# Mutations in a minibinder against human RGS16

The target was human Regulator of G-protein signaling 16 (RGS16).

Target sequence: MCRTLAAFPTTCLERAKEFKTRLGIFLHKSELGCDTGSTGKFEWGSKHSKENRNFSEDVLGWRESFDLLLSSKNGVAAFHAFLKTEFSEENLEFWLACEEFKKIRSATKLASRAHQIFEEFICSEAPKEVNIDHETHELTRMNLQTATATCFDAAQGKTRTLMEKDSYPRFLKSPAYRDLAAQASAASATLSSCSLDEPSHT

Starting binder sequence: NEEEEEEALRRFFRELRRELARSGDPRAYEIAYRFLSGMSDDELIEFLRRHGVPPASDSEESKERFLEKVKRLIDVIYYQYLVMKEQQ

Predicted complex (target, then binder):
Amino acid sequence: MCRTLAAFPTTCLERAKEFKTRLGIFLHKSELGCDTGSTGKFEWGSKHSKENRNFSEDVLGWRESFDLLLSSKNGVAAFHAFLKTEFSEENLEFWLACEEFKKIRSATKLASRAHQIFEEFICSEAPKEVNIDHETHELTRMNLQTATATCFDAAQGKTRTLMEKDSYPRFLKSPAYRDLAAQASAASATLSSCSLDEPSHT
Amino acid sequence: NEEEEEEALRRFFRELRRELARSGDPRAYEIAYRFLSGMSDDELIEFLRRHGVPPASDSEESKERFLEKVKRLIDVIYYQYLVMKEQQ
Repeated sequence: MCRTLAAFPTTCLERAKEFKTRLGIFLHKSELGCDTGSTGKFEWGSKHSKENRNFSEDVLGWRESFDLLLSSKNGVAAFHAFLKTEFSEENLEFWLACEEFKKIRSATKLASRAHQIFEEFICSEAPKEVNIDHETHELTRMNLQTATATCFDAAQGKTRTLMEKDSYPRFLKSPAYRDLAAQASAASATLSSCSLDEPSHT
Repeated sequence: NEEEEEEALRRFFRELRRELARSGDPRAYEIAYRFLSGMSDDELIEFLRRHGVPPASDSEESKERFLEKVKRLIDVIYYQYLVMKEQQ
């Protein structure tokens, strides 16, 4: 016998009813206090020397692939700042924590760090809880029992895919990125125009 | 003030998205979107004020900026619905 998905519509309806109930409770409970906090302002340095060329090529590469954005220290910083404007920077922070986690070689330190990451990003009511589905959440909880370097791979992959398909396109359309890309394009065009003068027809 | 508005907005929408993601069901995102986007501007301001998220001030300019931020954050929920629906 195969378990059919014929009950899928009923299950979805029951989940929708549960979500409306939990959503109502959540919206009611969100009246609890405001915390105040102040943080320093982040400034892009405009004083730069020969690194302008490398930075310009870096910036233009960010729109070519999400991998290029994530492999660039400046790209991660810019994307992190963007995610803060949407209140979703925990997704990137989790992804980065998982990248560093995989480099741990000591089994004791790996197990300890795994529990820290779980409590910070995965655990119910974690301060930086990432947006993953229940199945991935449960898989990660189970994997923690034998904390290997791969125990967060599913959650990390889901979080990366969410950012790549959701936040990354909006980052590329953001004024902050468009301004950087325009500056990078102008710098690149200046360097390229040294050898050929080809005026626009009009 | 604007810093308190920012933190209150952050808390509200992160908690909302947390609950939606825990579901794993795109319909929860759609329900949340329809609920929030179905309010008039005045209803939305009053709703958020009751939930500890008032605009920085009662000036019309402050309310307009507040609504622009809120509506952008609501639209992110719809975008997330579309992403989740396509993956499922």

All structures and mutation effects here were predicted by computation, and none was measured in an experiment.

## Step 1: E19->Q, H51->Q, V76->R

In the starting binder, E19 (helix 1) formed a salt bridge with target R22 and touched target F26, H51 (helix 3) lay against target L27, and V76 (helix 4) against target R170. Together, the mutations were expected to hurt badly and were dropped. The binder could no longer be placed reliably, so no contacts explained the loss.

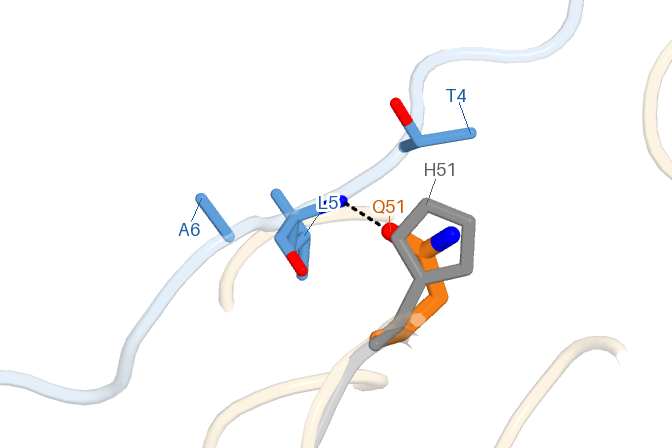
H51->Q near target T4, L5 and A6, with the old binder overlaid on the new pose, the old side chain gray, the new one orange and target residues blue. Throughout, dashed lines are the polar contacts of just the one model drawn; the text goes by what most predictions agree on, which may be fewer bonds.

## Step 2: E15->S

E15, on helix 1, rested against target F26. Serine was expected to help, and this design became the running best. S15 made no lasting contact, so the benefit may have come from the accompanying shift in pose.

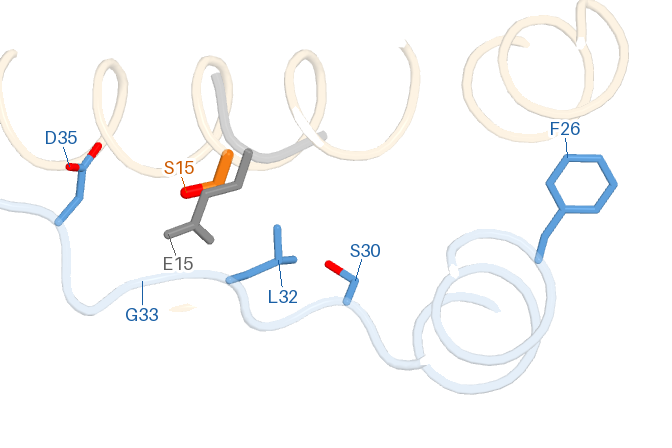
E15->S with target F26, S30, L32, G33 and D35.

## Step 3: S15->E, Y79->D, Q87->L

S15 had no steady partner. On helix 4, Y79 lay against target D166 and R170, and Q87 grazed target T161. The combination was expected to help and was carried forward.

In a shifted pose, D79 formed a salt bridge with target R170 despite the nearby negative charge of target D166. L87 settled against target T161, and binder R72 engaged target T85 and E86. The restored E15 remained free, which suggested that the gain arose on helix 4.

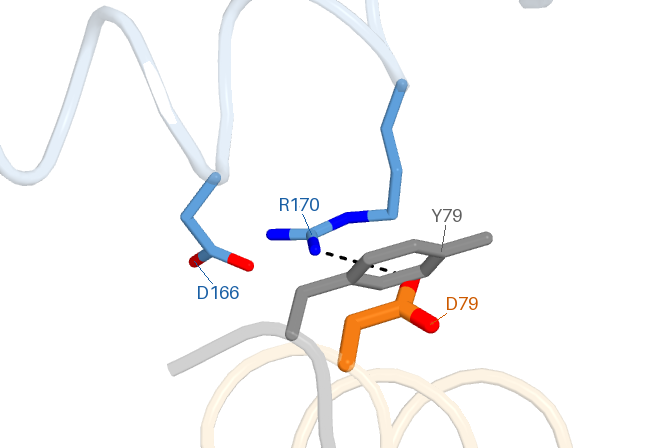
Y79->D with target D166 and R170.

## Step 4: D25->V

D25 sat in a binder loop with no regular target contact. Valine was expected to make little difference and was not kept. It found no partner either. The pose moved, and new helix 1 contacts with target T10 and L13 may have offset the lost salt bridge from binder R18 to target E129.

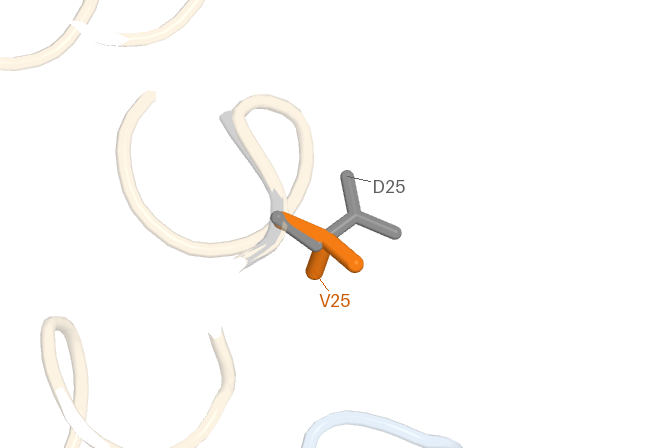
D25->V, with the old binder overlaid on the new pose and no target residue close enough to draw.

## Step 5: D25->M, A28->L, L73->R

Neither D25 nor A28 (helix 2) held the target, whereas L73 (helix 4) packed against target E86 and F87. This set was expected to hurt severely, leaving the running best unchanged.

M25 reached target R15 and A16, and L28 reached target F19 and K20. R73 kept the leucine's neighbours and hydrogen-bonded to the target T85 backbone, while binder R72 lost its bonds to target T85 and E86. A charged group may fit poorly beside the target's phenylalanine ring, though L73->R was not tested alone.

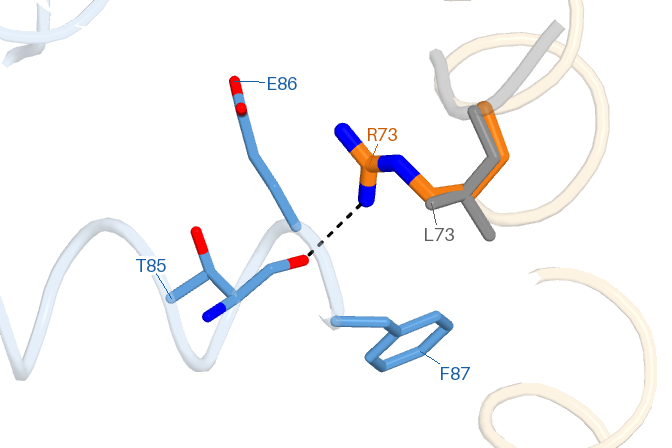
L73->R with target T85, E86 and F87.

## Step 6: F13->W, I31->E, V76->R

F13 (helix 1) brushed target F87, I31 (helix 2) had no stable contact, and V76 leaned on target R170. The mutations were expected to hurt and were discarded.

W13 and E31 gained nothing. R76 formed a salt bridge with target E86, close to the positive target R170, but binder R72 and L73 lost their hold on that glutamate as the pose changed. The new bridge may simply have displaced existing contacts.

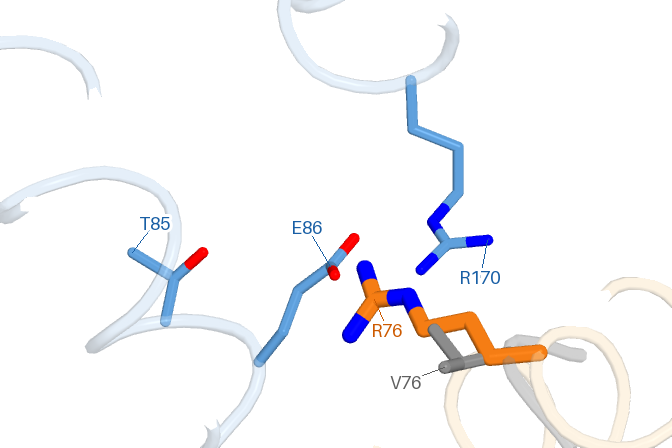
V76->R with target T85, E86 and R170.

## Step 7: R34->L

R34, on helix 2, made no consistent contact. Leucine was expected neither to help nor to hurt, so arginine stayed. L34 touched target F8, but binder R14, R17 and R18 each lost a polar contact, possibly cancelling the added packing.

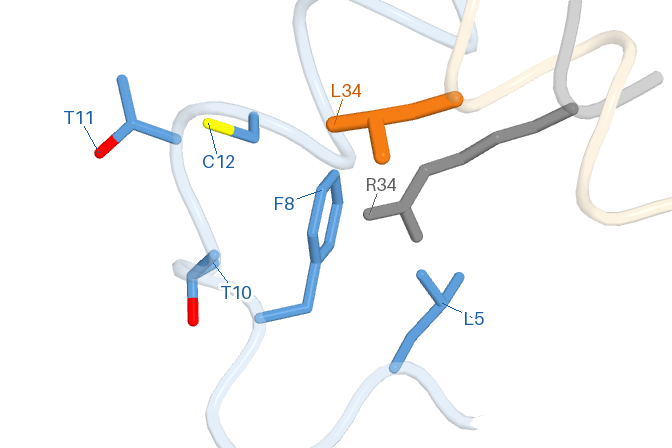
R34->L with target L5, F8, T10, T11 and C12.

## Step 8: R10->N

R10, on helix 1, lay against target F87 and formed a salt bridge with target E89. No real change was expected from asparagine, and the running best stood. N10 still touched target F87, and in the shifted pose binder R14 took over the bridge to target E89. Neighbouring arginines apparently could cover for one another.

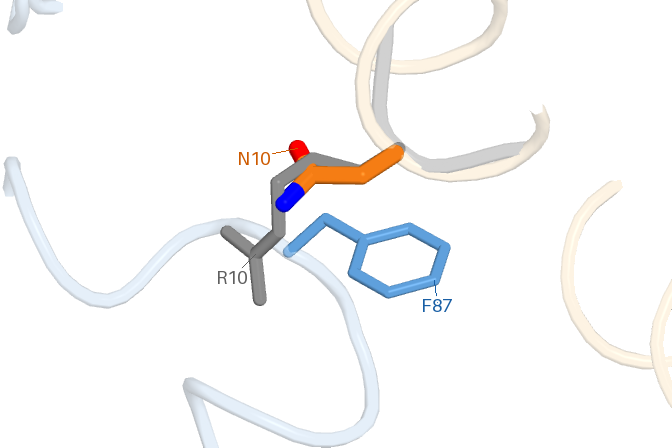
R10->N beside target F87, with the old binder overlaid on the new pose.

## Step 9: L9->M, F35->H, Q80->Y

L9 (helix 1) touched target F87, F35 (helix 2) had no steady partner, and Q80 (helix 4) hydrogen-bonded to target D166. Expected to hurt, the trio was set aside.

M9 kept the leucine's contact and H35 stayed free. Y80 hydrogen-bonded to target N131 and packed against target L162 and D166. However, the pose shifted and binder R18, A21 and R22 lost contacts with target E129 and N131, a plausible source of the cost.

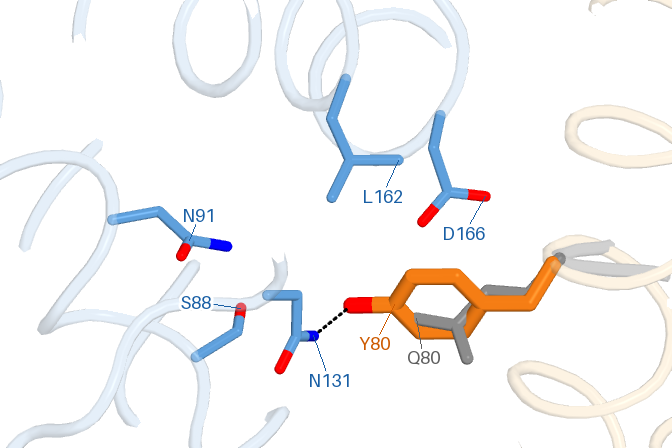
Q80->Y near target N131, L162 and D166, with the old binder overlaid on the new pose.

## Step 10: F13->T, R17->T, H51->T

F13 only skimmed target F87, and H51 had no regular contact by now. R17, on helix 1, hydrogen-bonded to the backbone of target E86 and F87. The three threonines were expected to hurt and were not retained.

In the altered pose, T13 met target F87 and T51 met target L27, but T17 merely grazed target N131. Threonine was probably too short to replace the arginine's backbone bonds.

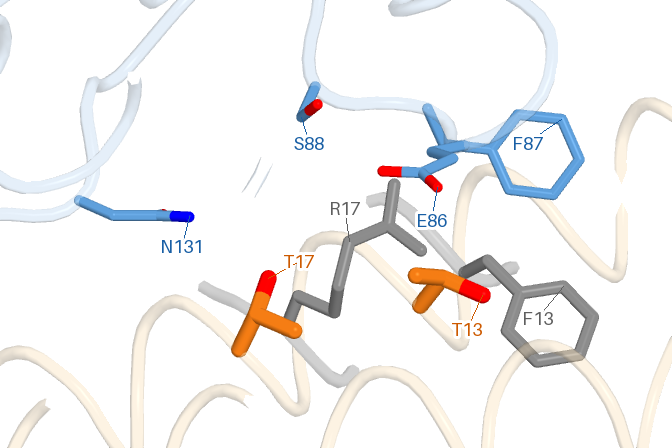
R17->T and F13->T with target E86, F87, S88 and N131.

## Step 11: D79->Y

D79 paired with target R170 while sitting close to target D166. Restoring the original tyrosine was expected to hurt greatly, so aspartate remained.

Y79 touched target M1, D166 and R170 and hydrogen-bonded to the target K165 backbone, but the salt bridge was gone and the pose moved. This single mutation isolated position 79 and suggested that a charge complementary to target R170 mattered more than broad aromatic contact.

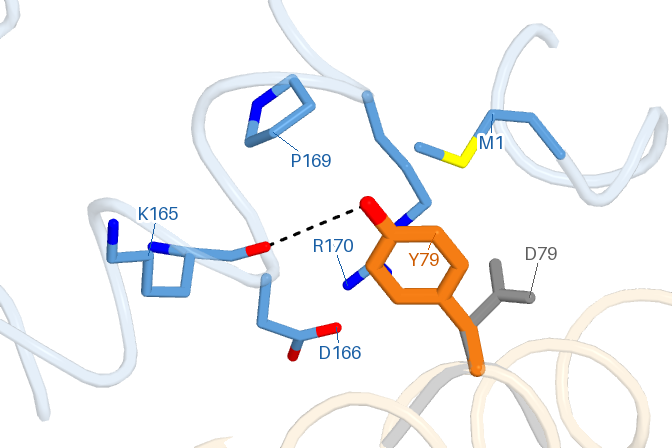
D79->Y near target M1, K165, D166 and R170, with the old binder overlaid on the new pose.

## Step 12: R10->W, R11->H, L73->R

R10 contacted target F87 and E89, its neighbour R11 had no firm partner, and L73 lay against target E86 and F87. These mutations were expected to hurt heavily and were abandoned. No trustworthy pose emerged to explain why, although L73->R had also featured in the large loss at step 5.

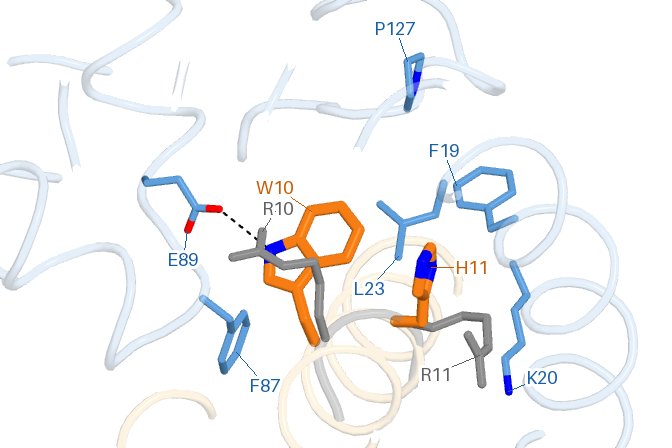
R10->W and R11->H near target F19, L23, F87 and E89, with the old binder overlaid on the new pose.

## Step 13: E19->Q, Q80->R

E19 no longer held the target, while Q80 touched and hydrogen-bonded to target D166. The pair was expected to help slightly and entered the running best.

The pose shifted, with Q19 unengaged. R80 formed a salt bridge with target D166 and a hydrogen bond with target N131. That pairing was the likelier source of the gain, perhaps tempered by repulsion from target R170.

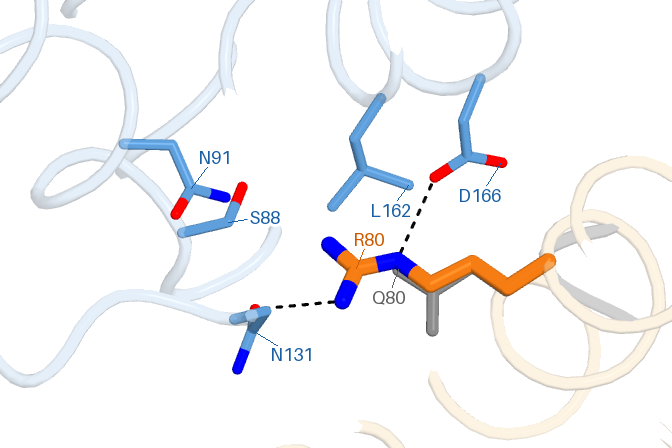
Q80->R near target N131, L162 and D166, with the old binder overlaid on the new pose.

## Step 14: M39->L, F47->Y, R72->Y

In the running best, M39 (a loop), F47 (helix 3) and R72 (helix 4) all lacked stable target contacts. Mutating them was expected to help, and all three changes were kept.

Only Y72 reached the target, packing against its E86 and hydrogen-bonding to it, as a ring with a hydroxyl can. In the adjusted pose, binder K69 also engaged target T85 and F87, and binder R22 bonded to target S124. Tyrosine at 72 was a plausible contributor but was not isolated.

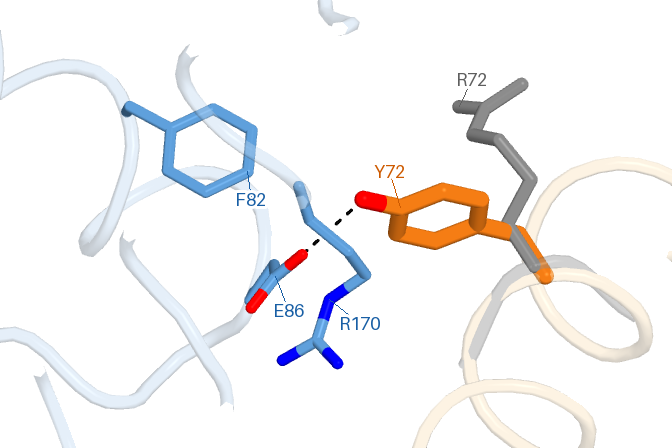
R72->Y with target F82, E86 and R170.

## Step 15: Y72->E, D79->K, R80->L

Y72 bonded to target E86, D79 to target R170, and R80 to target N131 and D166. Replacing all three was expected to hurt sharply, and the running best was unchanged.

E72 lost contact, while K79 and L80 merely rested against target R170 and D166, respectively. Losing two salt bridges and the hydrogen bonds together probably explained the result. E72 and K79 also carried the same charge as those positions' former partners.

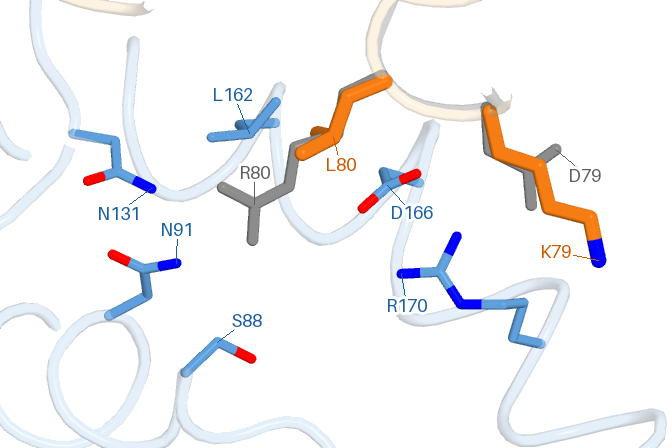
R80->L and D79->K with target N131, L162, D166 and R170.

## Step 16: R14->Q, H51->Q, V76->R

R14, on helix 1, touched target F87, paired with target E90 and bonded to the target P127 backbone. H51 was free, and V76 lay against target R170. The set was expected to help a little and was carried forward.

Q14 packed against target F87 and hydrogen-bonded to its backbone, Q51 stayed free, and R76 lay beside target R170 despite their like charges. Binder R18 traded its salt bridge with target E129 for a backbone bond, and binder A21 reached target I132. A better fit of helix 1 may have outweighed the lost bridges. H51->Q and V76->R had both appeared in unfavorable sets, so their own effects remained uncertain.

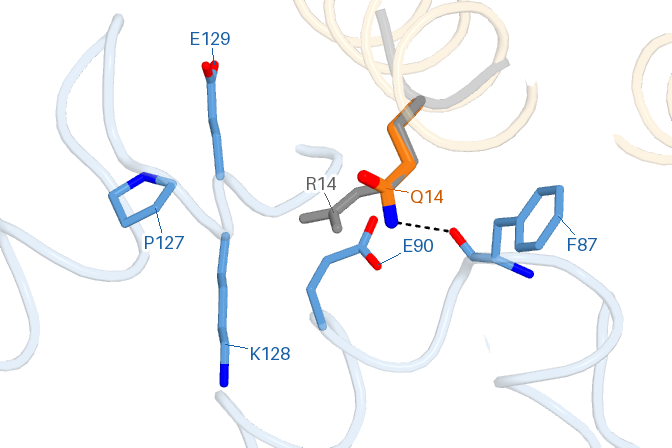
R14->Q with target F87, E90, P127, K128 and E129.

## Step 17: L9->M, Y47->F, L48->M

L9 touched target F87, while Y47 and L48 on helix 3 had no lasting contacts. The expected effect was neutral, and the mutations were not adopted. M9 preserved the packing, F47 touched target P9, and M48 remained free. As in steps 4 and 7, extra contacts near the target's N-terminus brought no net gain.

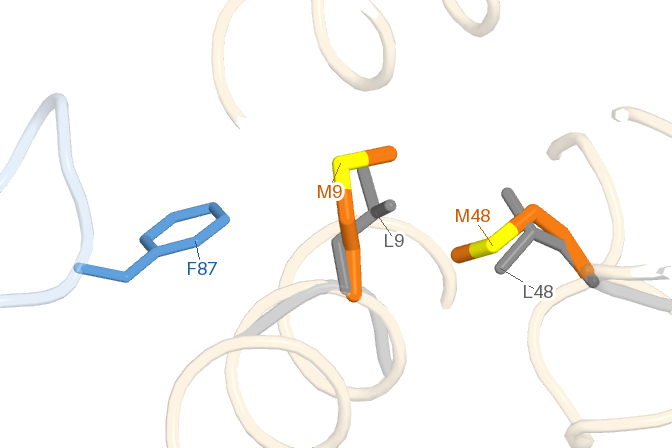
L9->M and L48->M with target F87, the old binder overlaid on the new pose.

## Step 18: R17->K, E64->R, R76->V

R17 bonded to the backbone of target E86 and F87, E64 (helix 4) had no steady partner, and R76 lay against target R170. This combination was expected to hurt and was rejected.

The pose shifted, and K17 turned to target E90 and the target E129 backbone. R64 stayed free, and V76 touched target E86 and R170. As in step 10, losing the arginine's backbone bonds was a likely cost, and retaining a positive charge did not appear to compensate.

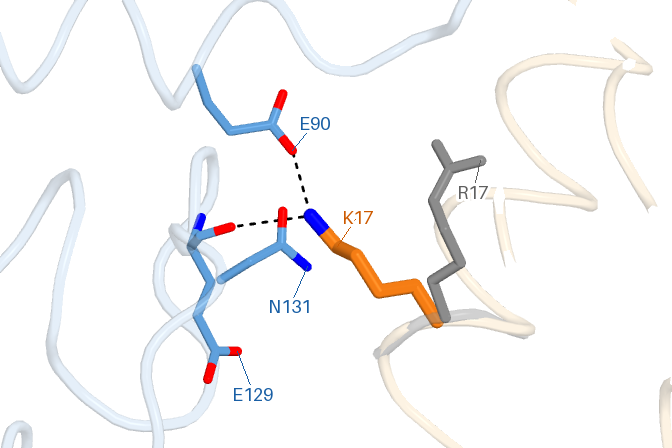
R17->K near target E90, E129 and N131, with the old binder overlaid on the new pose.

## The final design

The design from step 16 was the best overall and was predicted to be far better than the start. It carried R14->Q, E19->Q, M39->L, F47->Y, H51->Q, R72->Y, V76->R, Y79->D, Q80->R and Q87->L, and its interface was modelled with confidence.

Final binder sequence: NEEEEEEALRRFFQELRRQLARSGDPRAYEIAYRFLSGLSDDELIEYLRRQGVPPASDSEESKERFLEKVKYLIDRIYDRYLVMKELQ

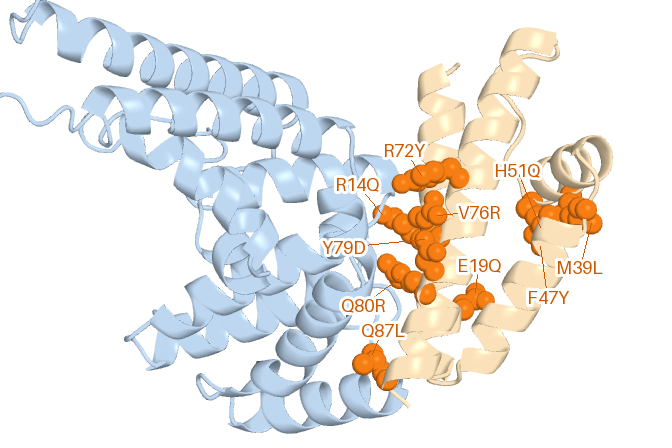
The final complex, with the target pale blue, the binder pale orange and side chains that differ from the start as orange spheres.

## What the predictions favored

Binder helices 1 and 4 carried the interface. Around target E86 and F87, the predictions favored hydrophobic side chains at binder positions 9 and 73, surrounded by hydrogen-bond donors: Q14, R17 and K69 for the target backbone, and Y72 for target E86. Binder R18, A21 and R22 held the target stretch from P127 to H134, while position 10 tolerated asparagine in place of arginine.

The clearest preference was for aspartate over tyrosine at binder position 79, opposite target R170. Grouped mutations also supported arginine at 80, opposite target D166, and leucine at 87, against target T161, with binder V83 packing between them.

The predictions argued against tyrosine at 79 and, less directly, against lysine there, arginine at 73, glutamate at 72, tyrosine or leucine at 80, and replacement of binder R17. Added packing against the target's N-terminal region offered no evident advantage.